Mutating a minibinder against an ester cyclase from Chloroflexota

The target, an ester cyclase from Chloroflexota or possibly one domain of it: MALWRSLSIEQNKAIARRSFEELWNQGNLAVVDETFAGDFVGHGPPNPLFPTGDYHGHEGQKQLVTMYRSAFPDGNFTIKDVVAAGDKVVTRWVVRGTHQGAMGDLPPTGKSVTFSGITIARFAGGKYAEDWHNWETLGLMQQLGVVPAPGQ

The starting binder, a helical protein of 92 residues: SKKEAEKLLKKLEKVVDKDLKPAVKILFDIFSYISTNMPSEKGADEFFEEEDEILKEIRKILEEEETEENVEKIRKLLKKAIKVIDKFLKKQ

Predicted starting complex, target first:
């Protein structure tokens, strides 16, 4: 049990890294089929595709990734910290990109952005079961020129 | 670079028969390094297919009991992964 627990934690951390490196950074949607549970639930900020911020299953995760990658085709996440305990992996990340596609009613602004966030992911049977994202939404909107930055 | 992945592979070779926890961690570090830094190199598609199969097999075994037989199944998979990684790196 102690060895399997240690190996399962390493597996969960590896899957979390793979999600950022292959799914988000490269757009490899097949990663979802392999590493996400069919009943997966994601929680994040409200967005044009998911107004409640909640998305479900393989389809919901693929749609979310596709939406953000269409708005920021050069988007690239850099993992800054990975902390794991029990069935959860916490990832602190920074993302950079250029706003080149529409975001709901917001046409592309052409602006370069950099912002950070934290994801808590819960794993079951070596697959994503649920995750929670929190990131600098105000900072993003300020960089896009949609909301005034301090001193503007 | 190829040289950084080769350094990690040598570390994996040294521990695979001794301690599975660092061995599995190093394997995952190599997979992450290659996917981040070498995603379009010669033979990359075949490598990622083999990587995916190895990861699926590890996941399956971890769903079973922790027995000496299953520990050795994981060790055998790690040795297979060493060959897969070495084959890929020699193409570079």
């Amino acid at each position: 049990m102690a060895l399997w627990r240690s190996l399962s934690i390493e597996q969960n951390k590896a899957i979390a890294r793979r999600s950022f490196e292959e799914l988000w950074n490269q757009g490899n949607l097949a990663v979802v089929d392999e590493t996400f549970a069919g009943d997966f639930v994601g929680h994040g900020p409200p967005n044009p595709l998911f107004p409640t911020g909640d998305y479900h299953g393989h389809e919901g995760q693929k749609q979310l990734v596709t939406m953000y990658r269409s708005a920021f085709p050069d988007g690239n996440f850099t993992i800054k910290d990975v902390v794991a305990a029990g069935d959860k992996v916490v990832t602190r990340w920074v993302v950079r990109g250029t706003h080149q596609g529409a975001m709901g009613d917001l046409p592309p602004t052409g602006k370069s952005v950099t912002f950070s966030g934290i994801t808590i992911a819960r794993f079951a049977g070596g697959k994503y079961a649920e995750d929670w994202h929190n990131w600098e939404t105000l900072g993003l909107m300020q960089q896009l020129g949609v909301v005034p930055a301090p001193g503007q | 670079s190829k040289k950084e992945a080769e350094k990690l592979l040598k570390k994996l070779e040294k521990v695979v028969d001794k301690d599975l926890k660092p061995a599995v961690k190093i394997l995952f570090d190599i997979f992450s390094y290659i996917s981040t830094n070498m995603p379009s190199e010669k033979g990359a598609d075949e490598f990622f297919e083999e990587e995916d199969e190895i990861l699926k097999e590890i996941r399956k075994i971890l769903e079973e009991e922790e027995t000496e037989e299953n520990v050795e199944k994981i060790r055998k998979l790690l040795k297979k992964a060493i060959k897969v990684i070495d084959k890929f790196l020699k193409k570079q």

The site lies mostly on helices near the target's N-terminus. It runs from the nonpolar Leu3, Trp4 and Leu7, past Glu10, Gln11 and Ala14, to a charged stretch that includes Arg18, Glu21 and Glu22. The binder lays helices 2 and 3 along this surface, while helix 4 and the loop before it meet the target's Trp4.

All structures and outcomes here are computed from a model of the interface, and none is measured. Each round mutates the current lead, meaning the best binder so far, and compares the variant with it.

Round 1. The variant with glutamate in place of both Phe28 and Val71 is predicted to be a much weaker binder than the starting design. In helix 2, Phe28 lies across the target's Glu10, Gln11 and Ala14, and glutamate keeps only the latter two. In helix 4, Glu71 still touches the target's Trp4 and also reaches Leu3, while the binder's Leu20 and Ile61 lose their packing on Leu3 and Trp4, respectively. Trading an aromatic ring for a negative charge near the target's Glu10 is a plausible cost, but this round alone cannot separate the mutations.

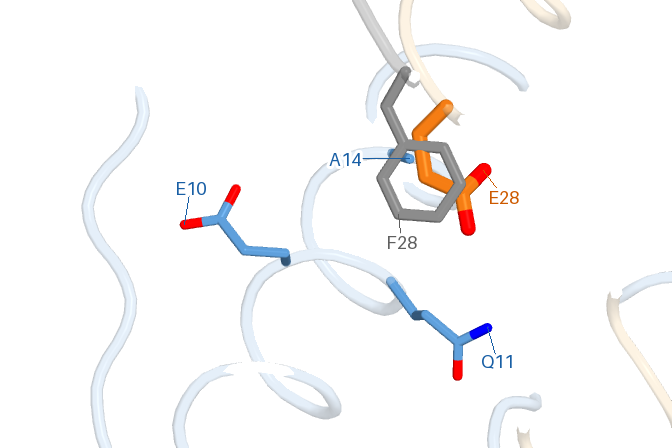
Glutamate in place of Phe28 beside Glu10, Gln11 and Ala14, with the old side chain gray, the new one orange and the target's residues blue. Only one of the repeated predictions is pictured each time, with dashes for its possible hydrogen bonds; the discussion ignores those that don't recur across predictions.

Round 2. With glutamate in place of Val71 alone, predicted affinity roughly holds. Glu71 again meets the target's Leu3 and Trp4, and the binder's Leu20 and Ile61 lose the same contacts, while its Leu55 gains one with the target's Arg18. Since these shifts are tolerated, the loss in round 1 points mainly to position 28. The starting design remains the current lead.

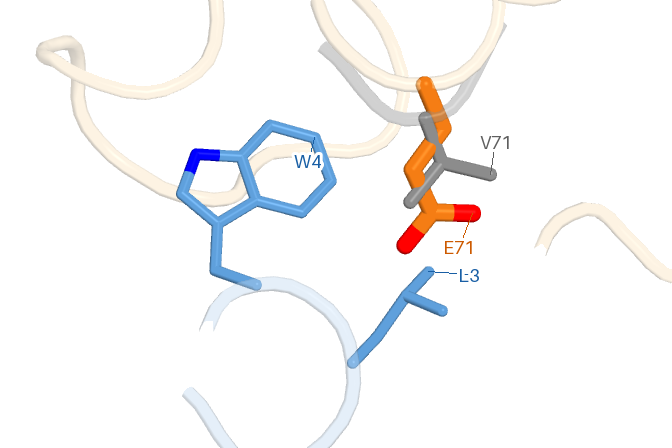
Glutamate in place of Val71, with the target's Leu3 and Trp4.

Round 3. What is modeled here is arginine in place of Asp52, and it appears to enhance binding. In helix 3, Asp52 forms a salt bridge with the target's Arg18 but sits near the like charge of Glu34. Arginine reverses the arrangement: it forms a salt bridge with Glu34 and packs against it, at the price of lying near Arg18. The added packing from the longer side chain may tip the balance. This variant becomes the current lead.

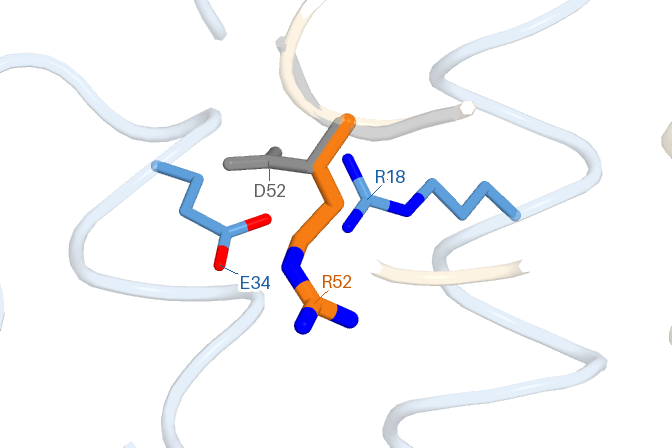
Arginine in place of Asp52, with the target's Arg18 and Glu34.

Round 4. The variant with phenylalanine in place of Ser32 and isoleucine in place of Leu62 is predicted to bind more weakly than the current lead. In helix 2, position 32 exchanges a hydrogen bond to the target's Glu21 for packing on Arg17, and the binder's Thr36 also loses its bond to Glu21. In helix 3, Ile62 keeps leucine's contacts with the target's Trp4 and Leu7 but no longer reaches Gln11. Either change could be responsible, and neither is kept.

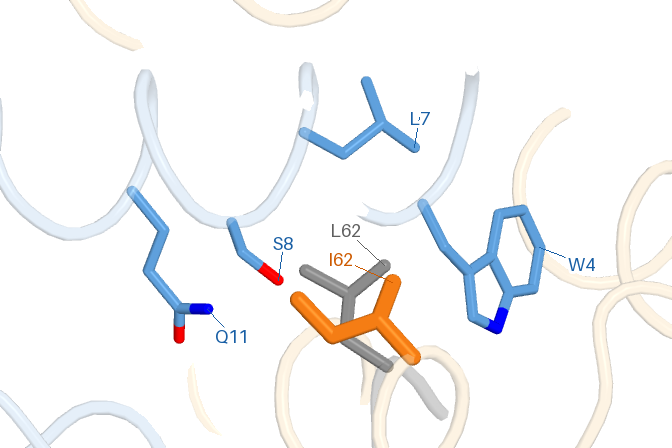
Isoleucine in place of Leu62, with the target's Trp4, Leu7, Ser8 and Gln11.

Round 5. As a result of leucine in place of Arg59, predicted affinity decreases. Arg59 extends from helix 3 to the target's Gln11, Gly126 and Lys127, despite sharing the lysine's charge. The variant docks differently, with Leu59 against the target's Asp81, Val83, Val90 and Arg92. Arginine's reach and polar tip may help set the original pose, so an apparent charge conflict is not reason enough to remove it. Arg59 stays.

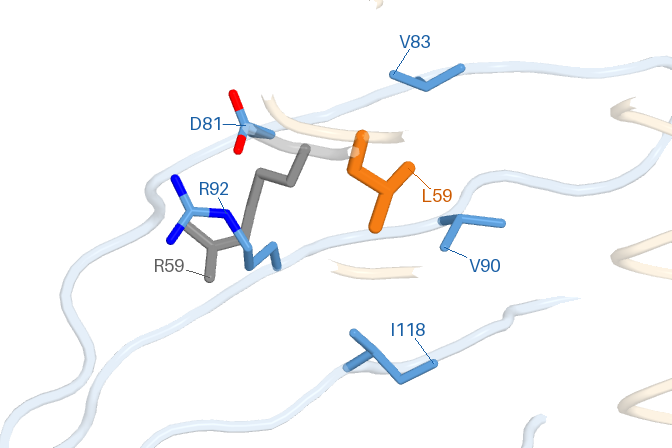
Leucine in place of Arg59 near the target's Asp81, Val83, Val90 and Arg92, with the earlier binder laid onto the variant's pose.

Round 6. Modeling asparagine in place of Ser35 together with phenylalanine in place of Leu55 suggests greatly impaired binding. In the current lead, Ser35 of helix 2 makes a backbone hydrogen bond with the target's Gln26, and Leu55 of helix 3 only grazes Gln11 and Arg18. The variant has no reliable docked structure, so there are no new contacts to inspect. Both side chains grow and might crowd the interface, but the pair is discarded without showing which matters.

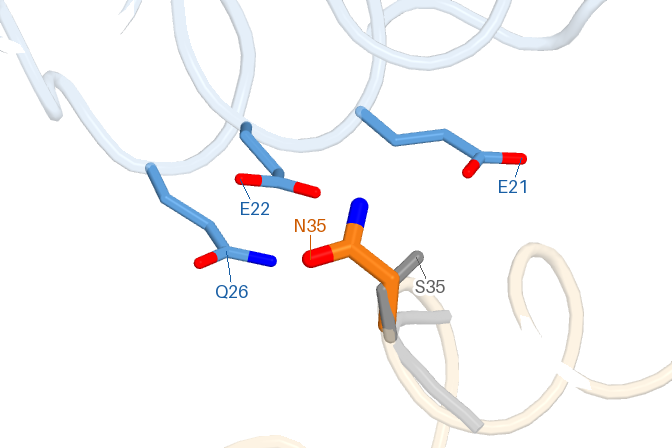
Asparagine in place of Ser35, laid onto the current lead's pose beside the target's Glu21, Glu22 and Gln26.

Round 7. The variant with methionine in place of Phe28 is expected to be a much weaker binder than the current lead. Like glutamate in round 1, methionine touches the target's Gln11 and Ala14 but misses Glu10. Farther along, the binder's Ser35 loses its bond to the target's Gln26. Methionine is uncharged, so charge cannot account for both results. The broad, rigid ring probably supplies a fit that neither flexible chain can match, and Phe28 stays.

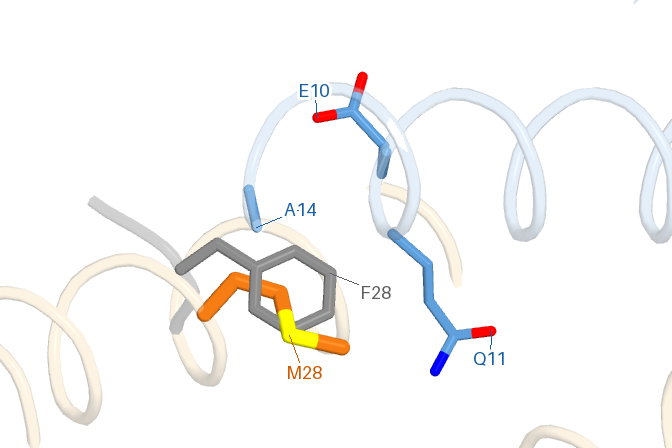
Methionine in place of Phe28, with the target's Glu10, Gln11 and Ala14.

Round 8. With phenylalanine in place of Lys25 and methionine in place of Glu64, predicted affinity falls sharply. Position 25 in helix 2 still packs on the target's Glu10, and position 64 in the loop keeps its backbone hydrogen bond with Trp4. The binder's Ser35 again loses its bond to the target's Gln26. Removing a positive charge beside Glu10 may hurt, but the nearly unchanged local contacts do not explain so large a drop. Both mutations are set aside.

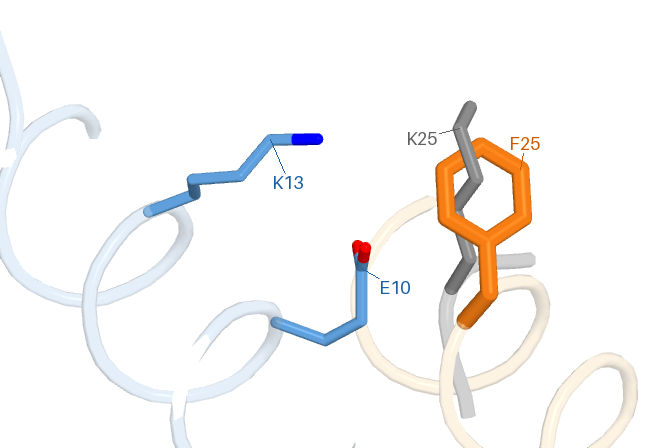
Phenylalanine in place of Lys25, with the target's Glu10 and Lys13.

Round 9. This model has phenylalanine in place of Ser32 and glutamine in place of Glu63, and it predicts enhanced binding. Phe32 gives up serine's hydrogen bond but covers both Arg17 and Glu21 of the target, whose long side chains offer carbon surface to a ring. In helix 3, Gln63 settles against the target's Gly125, which glutamate only brushes. The binder's Asp29 gains a salt bridge with the target's Arg17, and Thr36 switches from hydrogen bonding to packing on Glu21. Phe32 also appears in the weaker variant of round 4, so the credit belongs to this combination. Both mutations join Arg52 in the current lead.

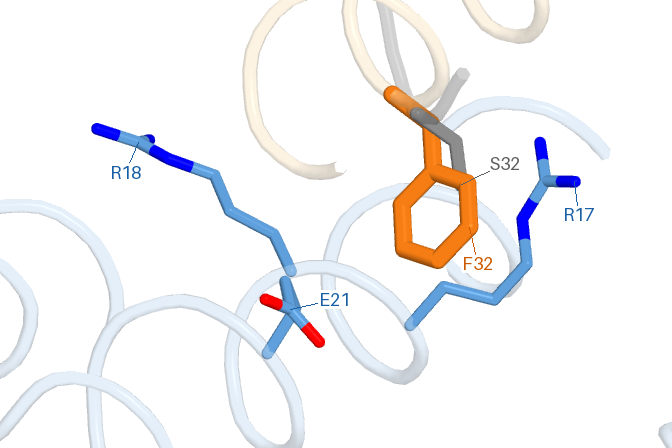
Phenylalanine in place of Ser32, with the target's Arg17, Arg18 and Glu21.

Round 10. The variant with glutamine in place of Leu20 and arginine in place of Leu62 is predicted to bind far more weakly than the current lead. Leu20, in helix 2, rests on the target's Leu3, and Leu62 rests on Trp4 and Leu7. With both replaced, the model cannot place the binder with confidence. Polar groups probably suit this greasy patch poorly, though the share of each mutation is unknown. Both leucines remain.

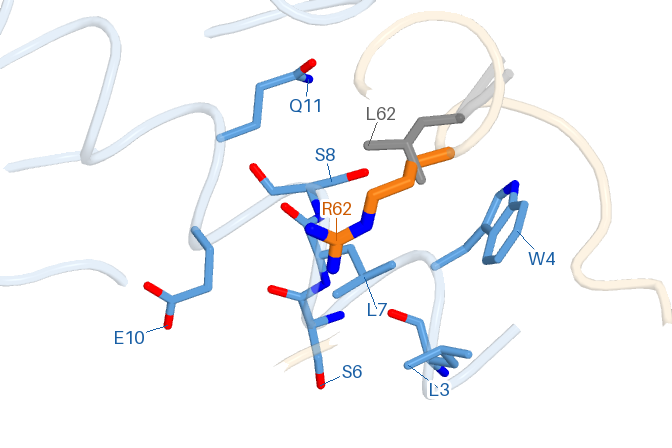
Arginine in place of Leu62, laid onto the current lead's pose near the target's Trp4, Leu7 and Gln11.

Round 11. As a result of valine in place of Glu66, computed affinity drops steeply. From the loop, Glu66 hydrogen bonds to the backbone of the target's Met1 and Trp4 and packs on Met1, Leu3 and Trp4. The variant yields no dependable pose. A carboxylate can accept hydrogen bonds from the exposed backbone NH groups at the start of a helix, and valine's side chain cannot, which likely explains the loss. The mutation is dropped.

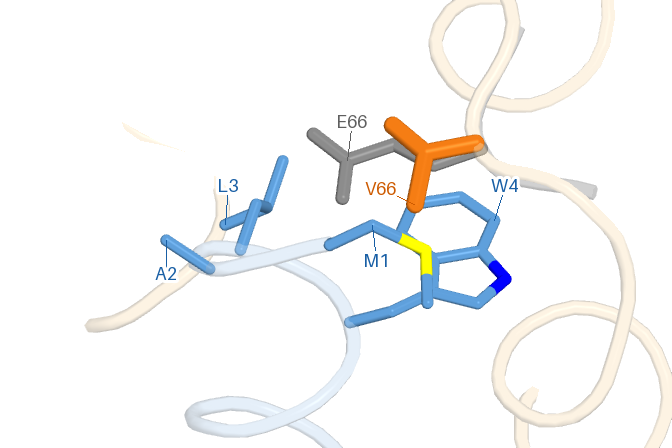
Valine in place of Glu66, laid onto the current lead's pose beside the target's Met1, Ala2, Leu3 and Trp4.

Round 12. What is modeled next is tyrosine in place of Glu66, and it appears to impair binding severely. Tyr66 makes no consistent contact with the target, and the pose shifts. The binder's Ile61 loses its backbone bond with the target's Trp4, while Ser35 and Arg59 come away from the target's Glu22 and Lys127. Since neither a small nonpolar residue nor a large aromatic one substitutes, the carboxylate itself seems important. Glu66 stays.

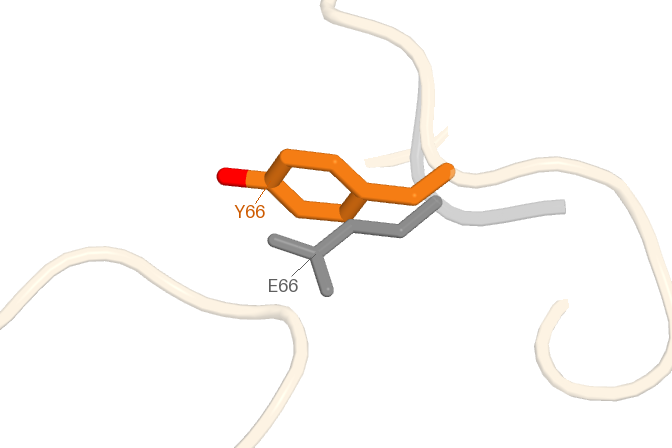
Tyrosine in place of Glu66, with the earlier binder laid onto the variant's pose and no target residue near enough to draw.

Round 13. The variant with leucine in place of Asp29 and valine in place of Ile58 is a weaker binder than the current lead in the prediction. In helix 2, the salt bridge from Asp29 to the target's Arg17 gives way to a glancing touch. In helix 3, position 58 hardly meets the target's Gln11 with either side chain. The binder's Arg59 and Leu62 gain contacts with Gln11, but its Ser35 and Ile74 lose packing on the target's Glu22 and Trp4. The broken salt bridge is a likely cost, although it is not tested alone. The current lead stands.

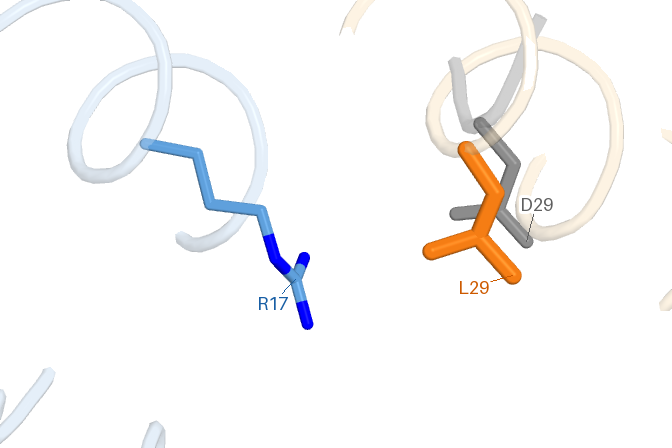
Leucine in place of Asp29, with the target's Arg17.

Round 14. With valine in place of Glu65, predicted affinity decreases greatly. Glu65 makes only marginal contact with the target's Trp4, yet the variant has no trustworthy pose, so direct contacts do not explain the result. One possibility is that valine, which branches close to the backbone, reshapes the loop that presents the binder's Glu64 and Glu66. Glu65 is retained.

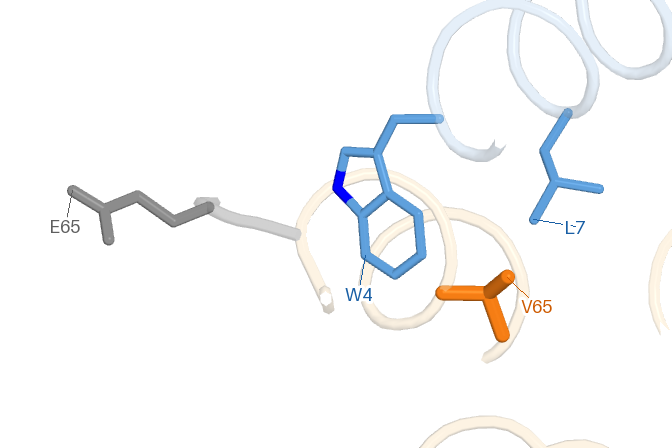
Valine in place of Glu65, laid onto the current lead's pose near the target's Trp4 and Leu7.

Round 15. Modeling phenylalanine in place of Leu55 with glutamine in place of Glu64 points to much poorer binding. In the current lead, Leu55 just brushes the target's Arg18, and Glu64 has its backbone bond with Trp4. No convincing complex emerges for the variant. Phe55 recurs from round 6, and position 64 also changes in round 8, so both are suspect and neither is isolated. The pair is not kept.

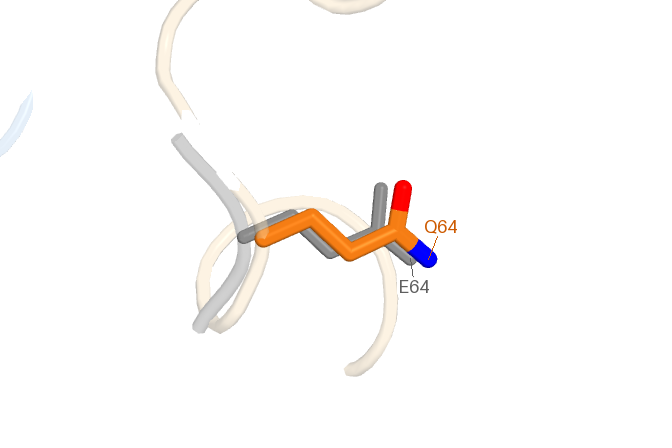
Glutamine in place of Glu64, laid onto the current lead's pose, with no target residue near enough to draw.

Round 16. The variant with aspartate in place of Val71 is predicted to be a far weaker binder than the current lead. Valine packs on the target's Trp4, whereas the aspartate variant cannot be docked with confidence. Glutamate is tolerated here in round 2, albeit in an earlier design, so negative charge alone is an unlikely explanation. The shorter aspartate may hold its charge too near the tryptophan ring, and it is also less favorable in a helix. Val71 stays.

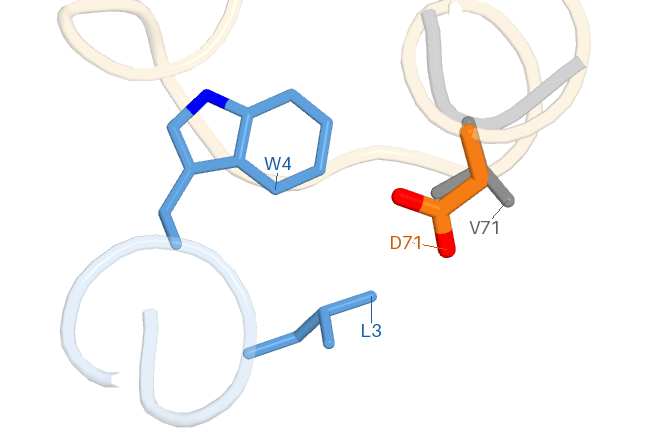
Aspartate in place of Val71, laid onto the current lead's pose beside the target's Leu3 and Trp4.

Round 17. As a result of asparagine in place of Thr36, modeled affinity falls a long way. Position 36 in helix 2 still packs on the target's Glu21, but the neighboring Ser35 of the binder loses both its packing on the target's Glu22 and its bond with Gln26. Threonine's compact, branched shape may help seat this part of the helix. The mutation is not adopted.

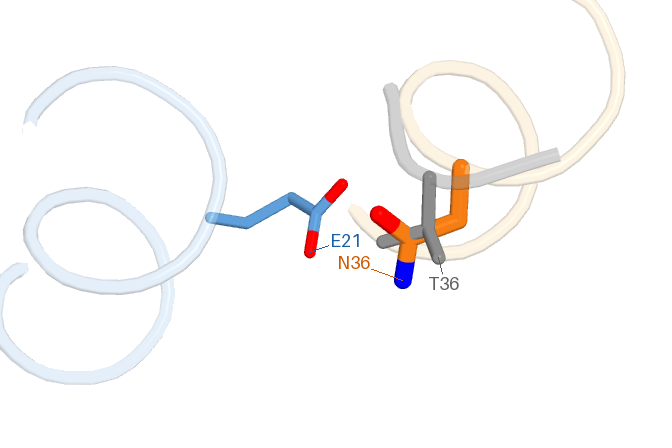
Asparagine in place of Thr36, with the target's Glu21.

The best design overall is the one from round 9, with arginine in place of Asp52, phenylalanine in place of Ser32 and glutamine in place of Glu63. Its interface is modeled with confidence, and it is predicted to bind far better than the starting design.

Its sequence is: SKKEAEKLLKKLEKVVDKDLKPAVKILFDIFFYISTNMPSEKGADEFFEEEREILKEIRKILQEEETEENVEKIRKLLKKAIKVIDKFLKKQ

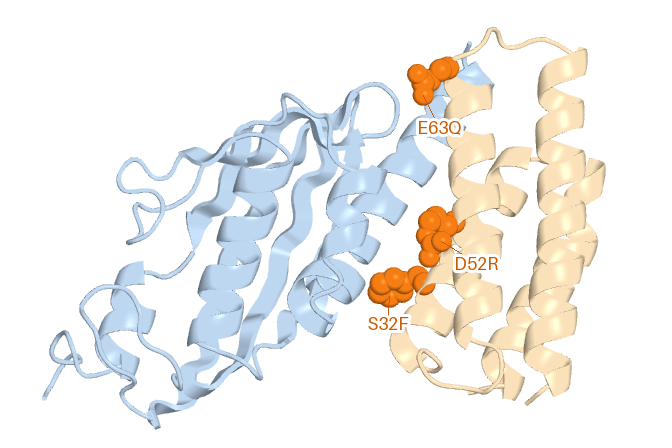
The final complex, with the target pale blue, the binder pale orange and the side chains that differ from the start as orange spheres.

At the target's N-terminus, the predictions favor a mostly nonpolar cradle: the binder's Leu20 on Leu3, Val24 on Leu7, and Ile61, Leu62, Val71 and Ile74 around Trp4. They also favor a carboxylate at binder position 66 to meet the target's backbone, with Glu65 preserved beside it. Position 71 can accept glutamate, at least in the starting design, but aspartate is best avoided.

Along the rest of the site, they favor an aromatic ring at binder position 28 over the target's Glu10, Gln11 and Ala14, and arginines at 52 and 59, reaching the target's Glu34 and the region around Gly126. Phe32 and Gln63 are favored as a pair, with Asp29 facing the target's Arg17 and the compact Ser35 and Thr36 beside its Glu21, Glu22 and Gln26. The predictions argue against flexible replacements for the binder's Phe28, against making both of its leucines at 20 and 62 polar, and against assuming that a residue with little target contact is free to change.